# Nanobody replacements against an SCP2 domain-containing protein

Target, an SCP2 domain-containing protein from leotiomyceta: MAAAQAKRIQANCKIIWGADCDYNLEIETDDHVNYTCHVQKDFGDSYGPPLTMTSLCRTSEVAWAELDRMLGLWATQVKRGTPMTKDERLEIFGGPRGEHKKLLNTFMEYEERMGAKPT

Starting nanobody, numbered sequentially along the chain: QVQLQESGGGLVQPGGSLRLSCAASGFPFSLYIMSWVRQAPGEGREWVSYIDPGTGFTYYARSVKGRFTIARDNVKNTLYLLMDSLKSDDTAVYYCARFDDGGFSPKPTFHWGQGTQVTVSS

The two are predicted to dock like this:
Amino acid sequence: MAAAQAKRIQANCKIIWGADCDYNLEIETDDHVNYTCHVQKDFGDSYGPPLTMTSLCRTSEVAWAELDRMLGLWATQVKRGTPMTKDERLEIFGGPRGEHKKLLNTFMEYEERMGAKPT
Amino acid sequence: QVQLQESGGGLVQPGGSLRLSCAASGFPFSLYIMSWVRQAPGEGREWVSYIDPGTGFTYYARSVKGRFTIARDNVKNTLYLLMDSLKSDDTAVYYCARFDDGGFSPKPTFHWGQGTQVTVSS
């Protein structure tokens, strides 16, 4: 992961989840076939639960780029200060080419039927 | 109501195997990221494994990678953790946990099961 990309990702994490800590950025692979990145708060001697993760990516470079894309859009939404819209949620969490949007839309429709409140 | 009930824990010798199950009800199981979390005595929680509902991608903590396998059965609404090559360091209470927002929301919260004890001793 390039140094400029790492700095941008860390800065966007601080916008989204707060500036009081650093964030652990990890990449995981399934025997070098698929890659995913996830984010945790860094408490020094421990990490918090996963805050977010990318969908599956074909290479490590694509996985870091996907995390960067997601967090950039998410940080912009947070700065706006209004609740995340359905369209924003689909763009942020829908995957690199939108491949996750169908499942996400199904989940959001379930939330609406059950009266669950978006956060 | 969301319910998660773990089972399959027990006492096992080092090198042994166990299969944990988590019976889920009260929600559309197939839409949610499901996970296993463990807590050893006097320690914090460690995220052991999770499985994505859409892609089926699995995550494993480095301490268990290659030894543990997570699986889900969306027909039976059941999450599994197959544990092989168990070590004394694997001794913990193992919890089934649901990502409440399906893994698609800015602020994850979780529903937890009651836990099942796994003890690995010689």
């Amino acid at each position: 992961m390039a140094a400029a990309q790492a700095k941008r990702i860390q800065a966007n994490c601080k916008i989204i989840w707060g500036a009081d800590c650093d964030y652990n950025l990890e990449i995981e692979t399934d025997d070098h076939v698929n890659y995913t990145c996830h984010v945790q708060k860094d408490f020094g001697d421990s990490y918090g639960p996963p805050l977010t993760m990318t969908s599956l990516c074909r290479t490590s470079e694509v996985a870091w780029a996907e995390l960067d894309r997601m967090l950039g859009l998410w940080a912009t939404q947070v700065k706006r200060g209004t609740p995340m819209t359905k369209d924003e949620r689909l763009e942020i969490f829908g995957g690199p080419r939108g491949e996750h949007k169908k499942l996400l839309n199904t989940f959001m429709e379930y939330e609406e039927r059950m009266g669950a409140k978006p956060t | 109501q969301v319910q998660l009930q773990e089972s399959g824990g027990g006492l096992v010798q080092p090198g042994g195997s166990l299969r944990l199950s988590c019976a889920a009800s009260g929600f559309p199981f197939s839409l949610y990221i499901m996970s296993w979390v463990r807590q050893a005595p006097g320690e914090g929680r460690e995220w052991v494994s999770y499985i994505d509902p859409g892609t089926g991608f699995t995550y494993y903590a480095r301490s268990v990678k290659g030894r543990f396998t997570i699986a889900r059965d969306n027909v039976k609404n059941t999450l599994y953790l197959l544990m092989d090559s168990l070590k004394s360091d694997d001794t913990a209470v193992y919890y089934c946990a649901r990502f409440d927002d399906g893994g698609f929301s800015p602020k994850p919260t979780f529903h937890w099961g009651q836990g099942t004890q796994v003890t690995v001793s010689s």

All structures, and all verdicts on whether a change strengthened, weakened or preserved binding, were computed rather than measured.

## CDR1 at the target's F107 helix, with CDR2 and CDR3

The first variant, Y32→N in CDR1, came out behind the starting design in the prediction. Tyrosine had rested against target F107, whereas the variant could not be placed reliably. A short polar amide was probably a poor substitute for that ring in this setting, and the starting design remained the parent.

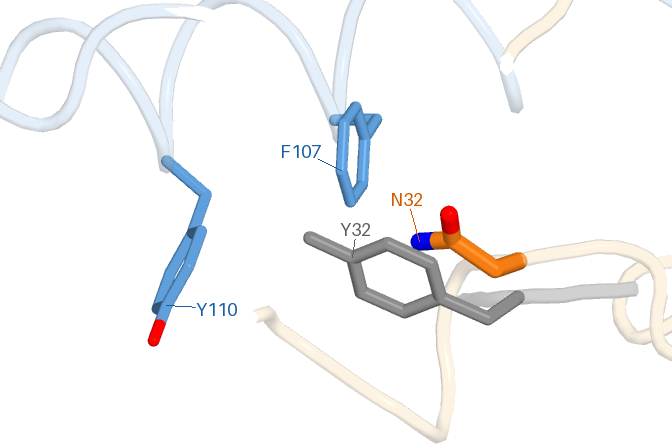
Y32→N near target F107 and Y110, with the old side chain in gray, the new one in orange and target residues in blue. The close-ups each come from a single predicted structure, whose polar contacts are dashed; the description keeps to bonds found in a majority of the models.

P28→K and Y32→L in CDR1, with F104→L and S105→W in CDR3, gave a predicted loss. In the parent, P28 had met target Y110, Y32 had met target F107, and F104 had lain among target F93, L104 and F107. S105 had only grazed target W74 and F93. No dependable pose emerged to distinguish the loss of two aromatic rings from the added charge and bulk.

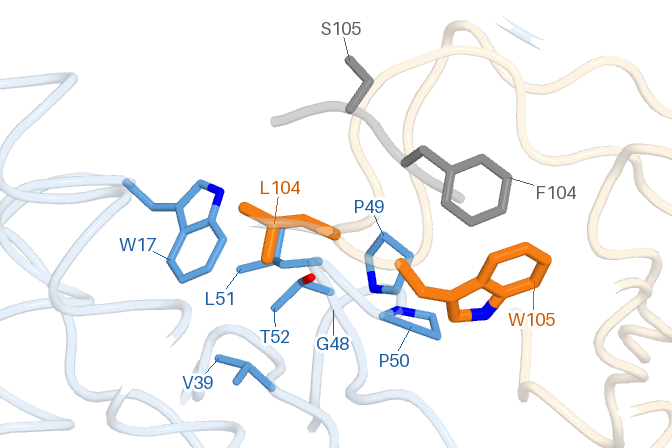
F104→L and S105→W overlaid on the parent's pose, with target W17, V39 and G48 to T52.

For Y50→S in CDR2 with P106→L in CDR3, the predicted effect was negative. The binder's Y50 had covered target P50 and M53, while P106 had touched target W74 and made a backbone hydrogen bond to target W17. The variant's placement was uncertain. Removing proline may have loosened CDR3, but that replacement was not tested alone.

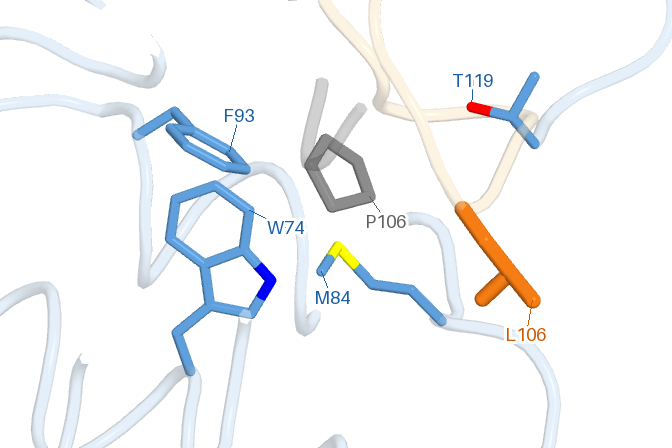
P106→L overlaid on the parent's pose, with target W74, M84 and F93.

A variant combining Y50→S and G54→F in CDR2 with F104→Y and S105→G in CDR3 was predicted to bind more tightly and became the parent. F54 pressed against target L103, which glycine had scarcely reached, plausibly burying more nonpolar surface. S50 only brushed target P50. Y104 kept the backbone hydrogen bond to target R89 without the earlier ring packing, and G105 made only light contact. No single replacement could be credited from this comparison.

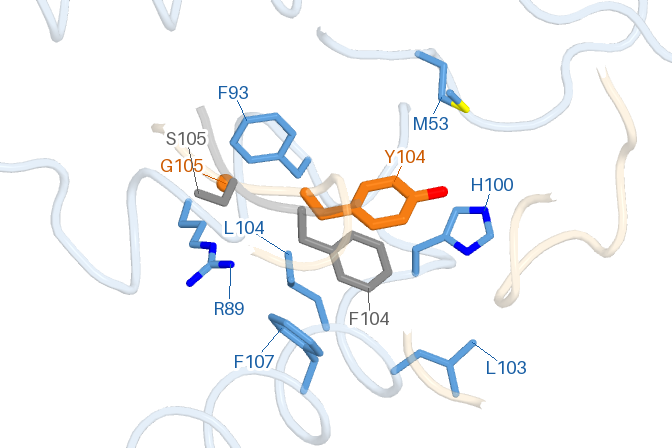
F104→Y and S105→G with target M53, R89, F93, L104 and F107.

Y32→T in CDR1 brought a large predicted loss. The tyrosine had by then been lying against both F107 and Y110 on the target helix, and no trustworthy pose was found with threonine. This parent seemingly depended on aromatic packing that a small, branched side chain could not supply.

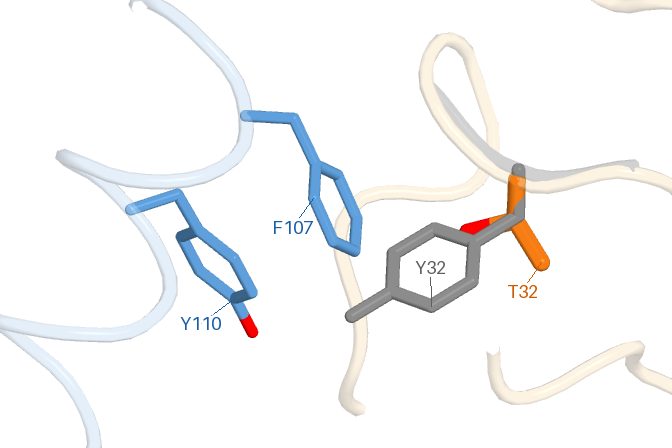
Y32→T overlaid on the parent's pose, beside target F107 and Y110.

## The target's P50 loop and the helices carrying R89 and F107

With F99→Y in CDR3, the design came out ahead in the prediction, and the replacement was kept. The ring still sat against target P50, and Y99 added a hydrogen bond to that residue's backbone. Since the side chains differ only by a hydroxyl, the likely benefit was a polar contact gained without sacrificing packing.

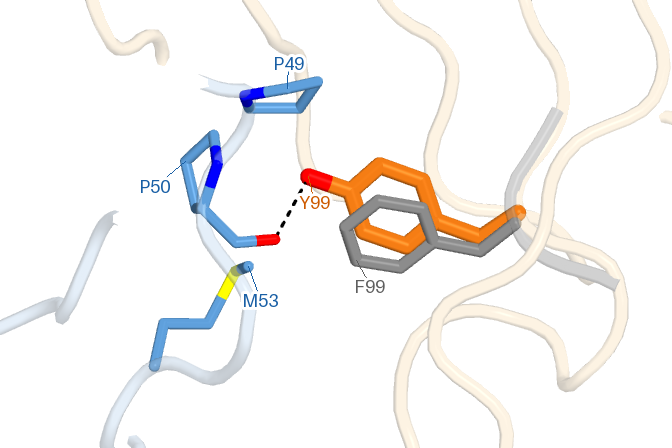
F99→Y beside target P49, P50 and M53.

Y32→T in CDR1, paired with K107→N in CDR3, gave a large predicted gain and a new parent. T32 only skimmed target F107, but CDR1 gained contacts elsewhere: a G26 backbone hydrogen bond to target Y110, P28 against target F107, and L31 against target L103. Framework contacts with target S46 and Y47 disappeared, as did P108's with target L51. Binder position 107 had no steady contact before or after. Because Y32→T alone had been unfavorable, its effect may have depended on N107, the recently acquired Y99, or both.

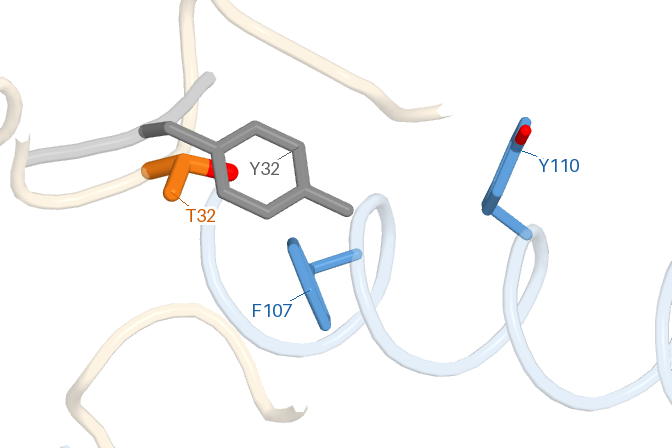
Y32→T beside target F107 and Y110.

The variant with L31→G and S35→V in CDR1 and Y99→F and P106→W in CDR3 was far inferior by the score. L31 had spanned target L103, T106 and F107, S35 had grazed target P49, and P106 had come to rest on target M84 and R89. No reliable pose was obtained. Losing the leucine side chain and the Y99 hydroxyl probably contributed, and tryptophan may have been too bulky.

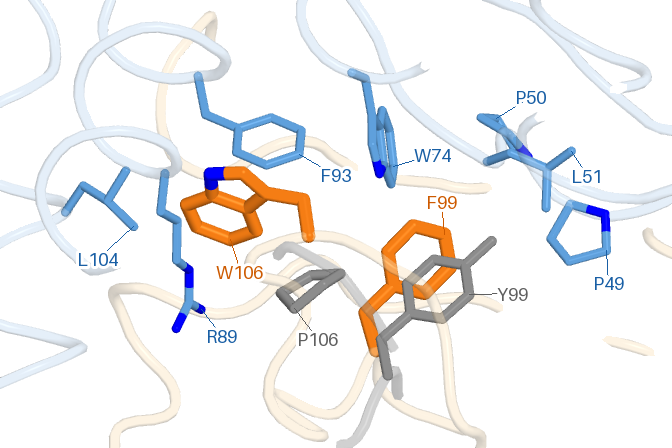
P106→W and Y99→F overlaid on the parent's pose, with target P50, W74, R89 and F93.

I33→Y in CDR1, T55→W in CDR2, and D101→Y and Y104→F in CDR3 had a strongly negative predicted effect. I33 had contacted target M53, T55 had met target S55 and L56, and both CDR3 residues had made backbone hydrogen bonds to target R89. Three enlarged side chains may have crowded the interface, although the variant's position was too uncertain to show this.

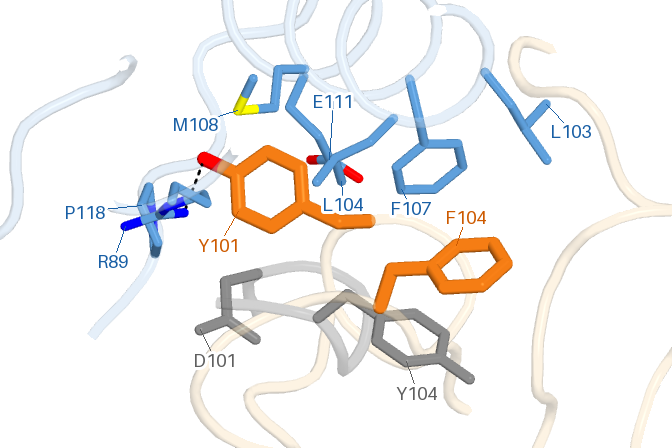
Y104→F and D101→Y with target R89, L104, F107 and E111.

Combining G26→V and P28→S in CDR1, Y59→S in CDR2 and P106→E in CDR3 left the design far behind in the prediction. The pose shifted, and both CDR1 positions lost their hold on the target helix. S59 retained target E28 but not T36, H38 or M53, while E106 left target M84 and R89. Y99 exchanged its hydrogen bond to target P50 for one to target W17. The new contacts apparently could not offset such widespread losses.

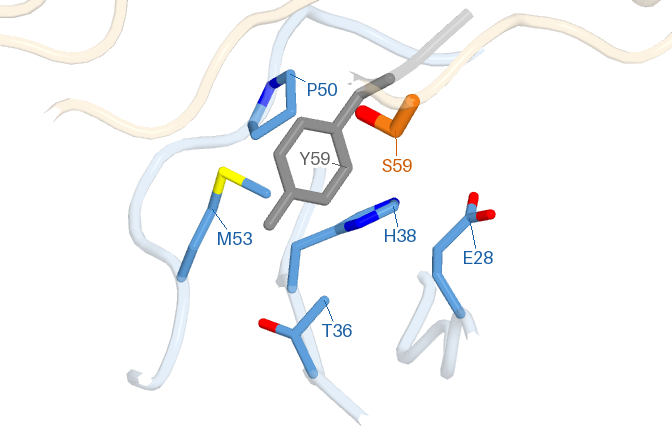
Y59→S with target E28, T36, H38 and M53.

## CDR2 on the target's strands and CDR3 beside R89

A variant carrying F57→E in CDR2 and Y99→F, D101→S and G105→I in CDR3 was predicted to bind much more weakly. F57 had lain across target E28, T29, D30, T36 and L56, where glutamate would be expected to repel the two acidic residues. The Y99 hydroxyl and the flexible G105 were also gone. With no convincing pose, the cause remained unresolved.

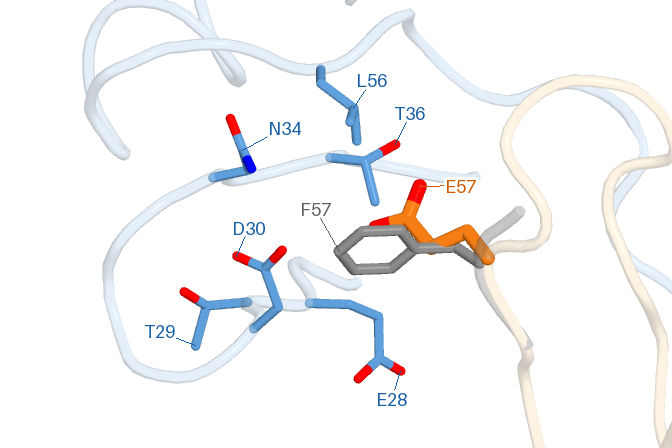
F57→E overlaid on the parent's pose, with target E28, T29, D30, T36 and L56.

T32→N and S35→N in CDR1, with G103→A and G105→Y in CDR3, produced a large predicted loss. All four original residues had made only glancing contacts, and the variant could not be placed with confidence, so the contacts explained little. The two glycines may have allowed a CDR3 shape that larger residues disfavored.

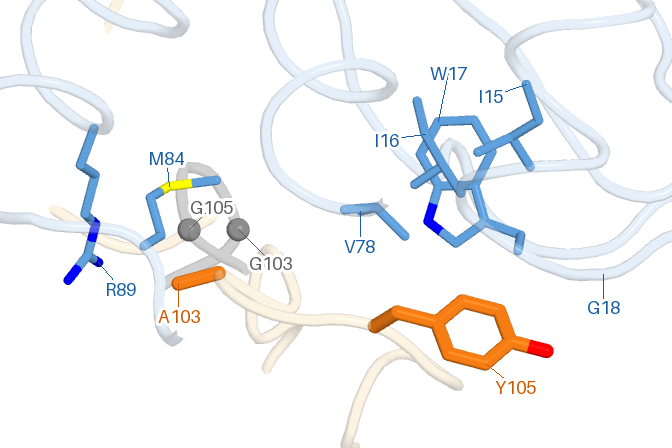
G105→Y and G103→A overlaid on the parent's pose, with target W17, V78, M84 and R89.

On its own, the CDR3 reversion G105→S came out far behind in the prediction. Either residue only brushed target W74, R89 and F93. Elsewhere, Y104 gained target L104 and P106 gained target W74, but L31 lost target L103, and the backbone hydrogen bonds from G26 to target Y110 and D101 to target R89 vanished. Glycine therefore seemed to matter through loop conformation and the seating of the binder as a whole.

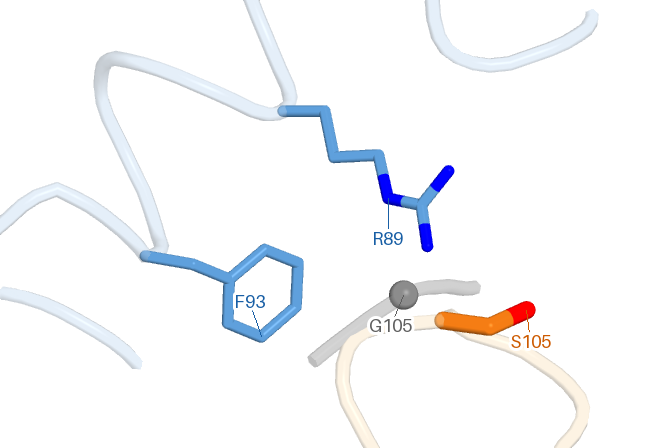
G105→S beside target R89 and F93.

## The surfaces around target M53 and Y110

The predicted effect of I33→G in CDR1 was positive, and this variant became the parent. Isoleucine's contact with target M53 disappeared, as did those of T55, F57 and Y59 with target S55, L56 and M53, respectively. In exchange, F27 reached target Y110 and P108 regained target L51. Removing the side chain may have let the binder settle differently, though the contacts alone did not explain the gain.

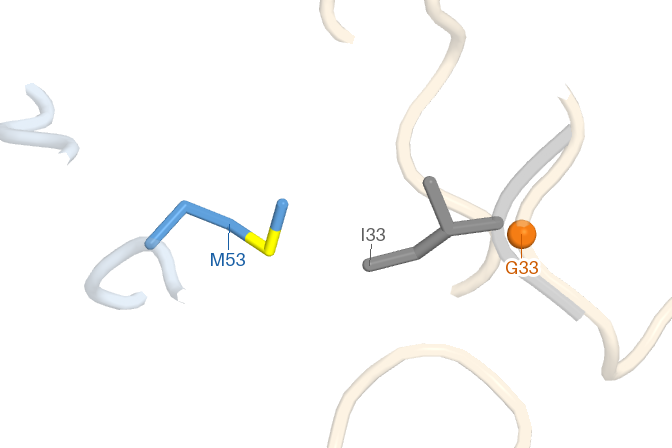
I33→G beside target M53.

D52→E and Y59→R in CDR2, with Y99→A and P108→D in CDR3, made a variant far inferior by the score. It adopted a different pose, with salt bridges from E52 to target R89 and from R59 to target E111, but R59 also sat near the like charge of target R89. Y59's packing on the target strands, Y99's hydrogen bond to target P50 and P108's contact with target L51 were all lost. The new charge pairs apparently did not compensate.

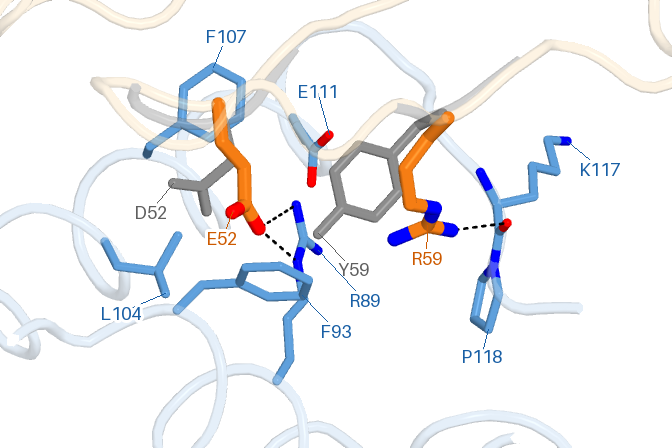
Y59→R and D52→E, with the parent overlaid on the new pose, near target R89, F93, F107 and E111.

P28→M in CDR1 left predicted binding essentially unchanged and was not adopted. Methionine kept contact with target Y110 but not F107, while G26 and F27 lost their contacts with target Y110. Why those losses cost so little was not evident.

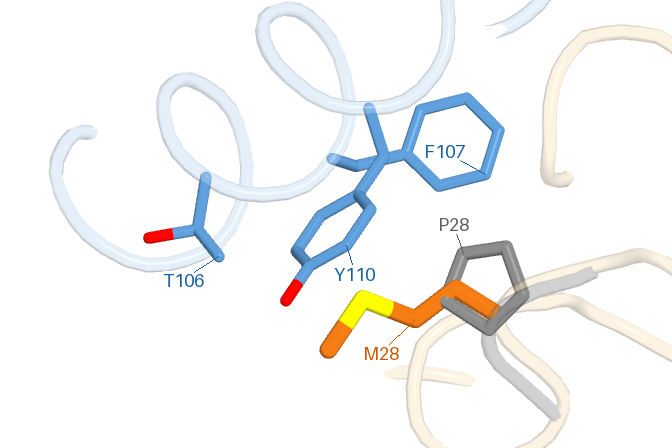
P28→M beside target T106, F107 and Y110.

## The whole interface

The best design carried Y32→T, I33→G, Y50→S, G54→F, F99→Y, F104→Y, S105→G and K107→N. It was predicted to bind much more tightly than the starting nanobody, with a confidently modelled interface.

Its sequence: QVQLQESGGGLVQPGGSLRLSCAASGFPFSLTGMSWVRQAPGEGREWVSSIDPFTGFTYYARSVKGRFTIARDNVKNTLYLLMDSLKSDDTAVYYCARYDDGGYGPNPTFHWGQGTQVTVSS

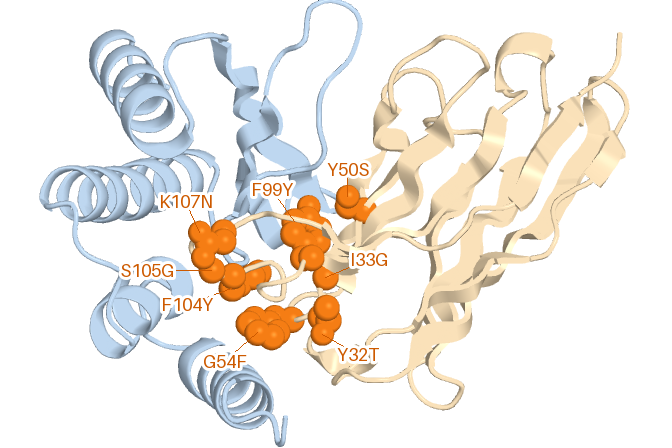
The final complex, with the target in pale blue, the binder in pale orange and side chains that differ from the start as orange spheres.

The predictions favored largely nonpolar coverage of the target's helical L103, F107 and Y110, supplied by binder F27, P28, L31 and F54, with methionine tolerated at 28. Aromatic F57 and Y59 covered the target strands, where framework K65 paired with target E28. Binder W47, P108 and F110 met the target's P49 to L51 loop, and D101 and Y104 held target R89 through backbone hydrogen bonds.

Single replacements gave the clearest predicted preferences: tyrosine at binder position 99, reaching the backbone of target P50, and glycine at 33 and 105. Position 32 depended on context, accepting threonine only alongside Y99 and N107. The predictions argued against replacing P106 or Y59, placing an acid at 57, or enlarging 33, 55 and 101 together, although those warnings came only from combined replacements.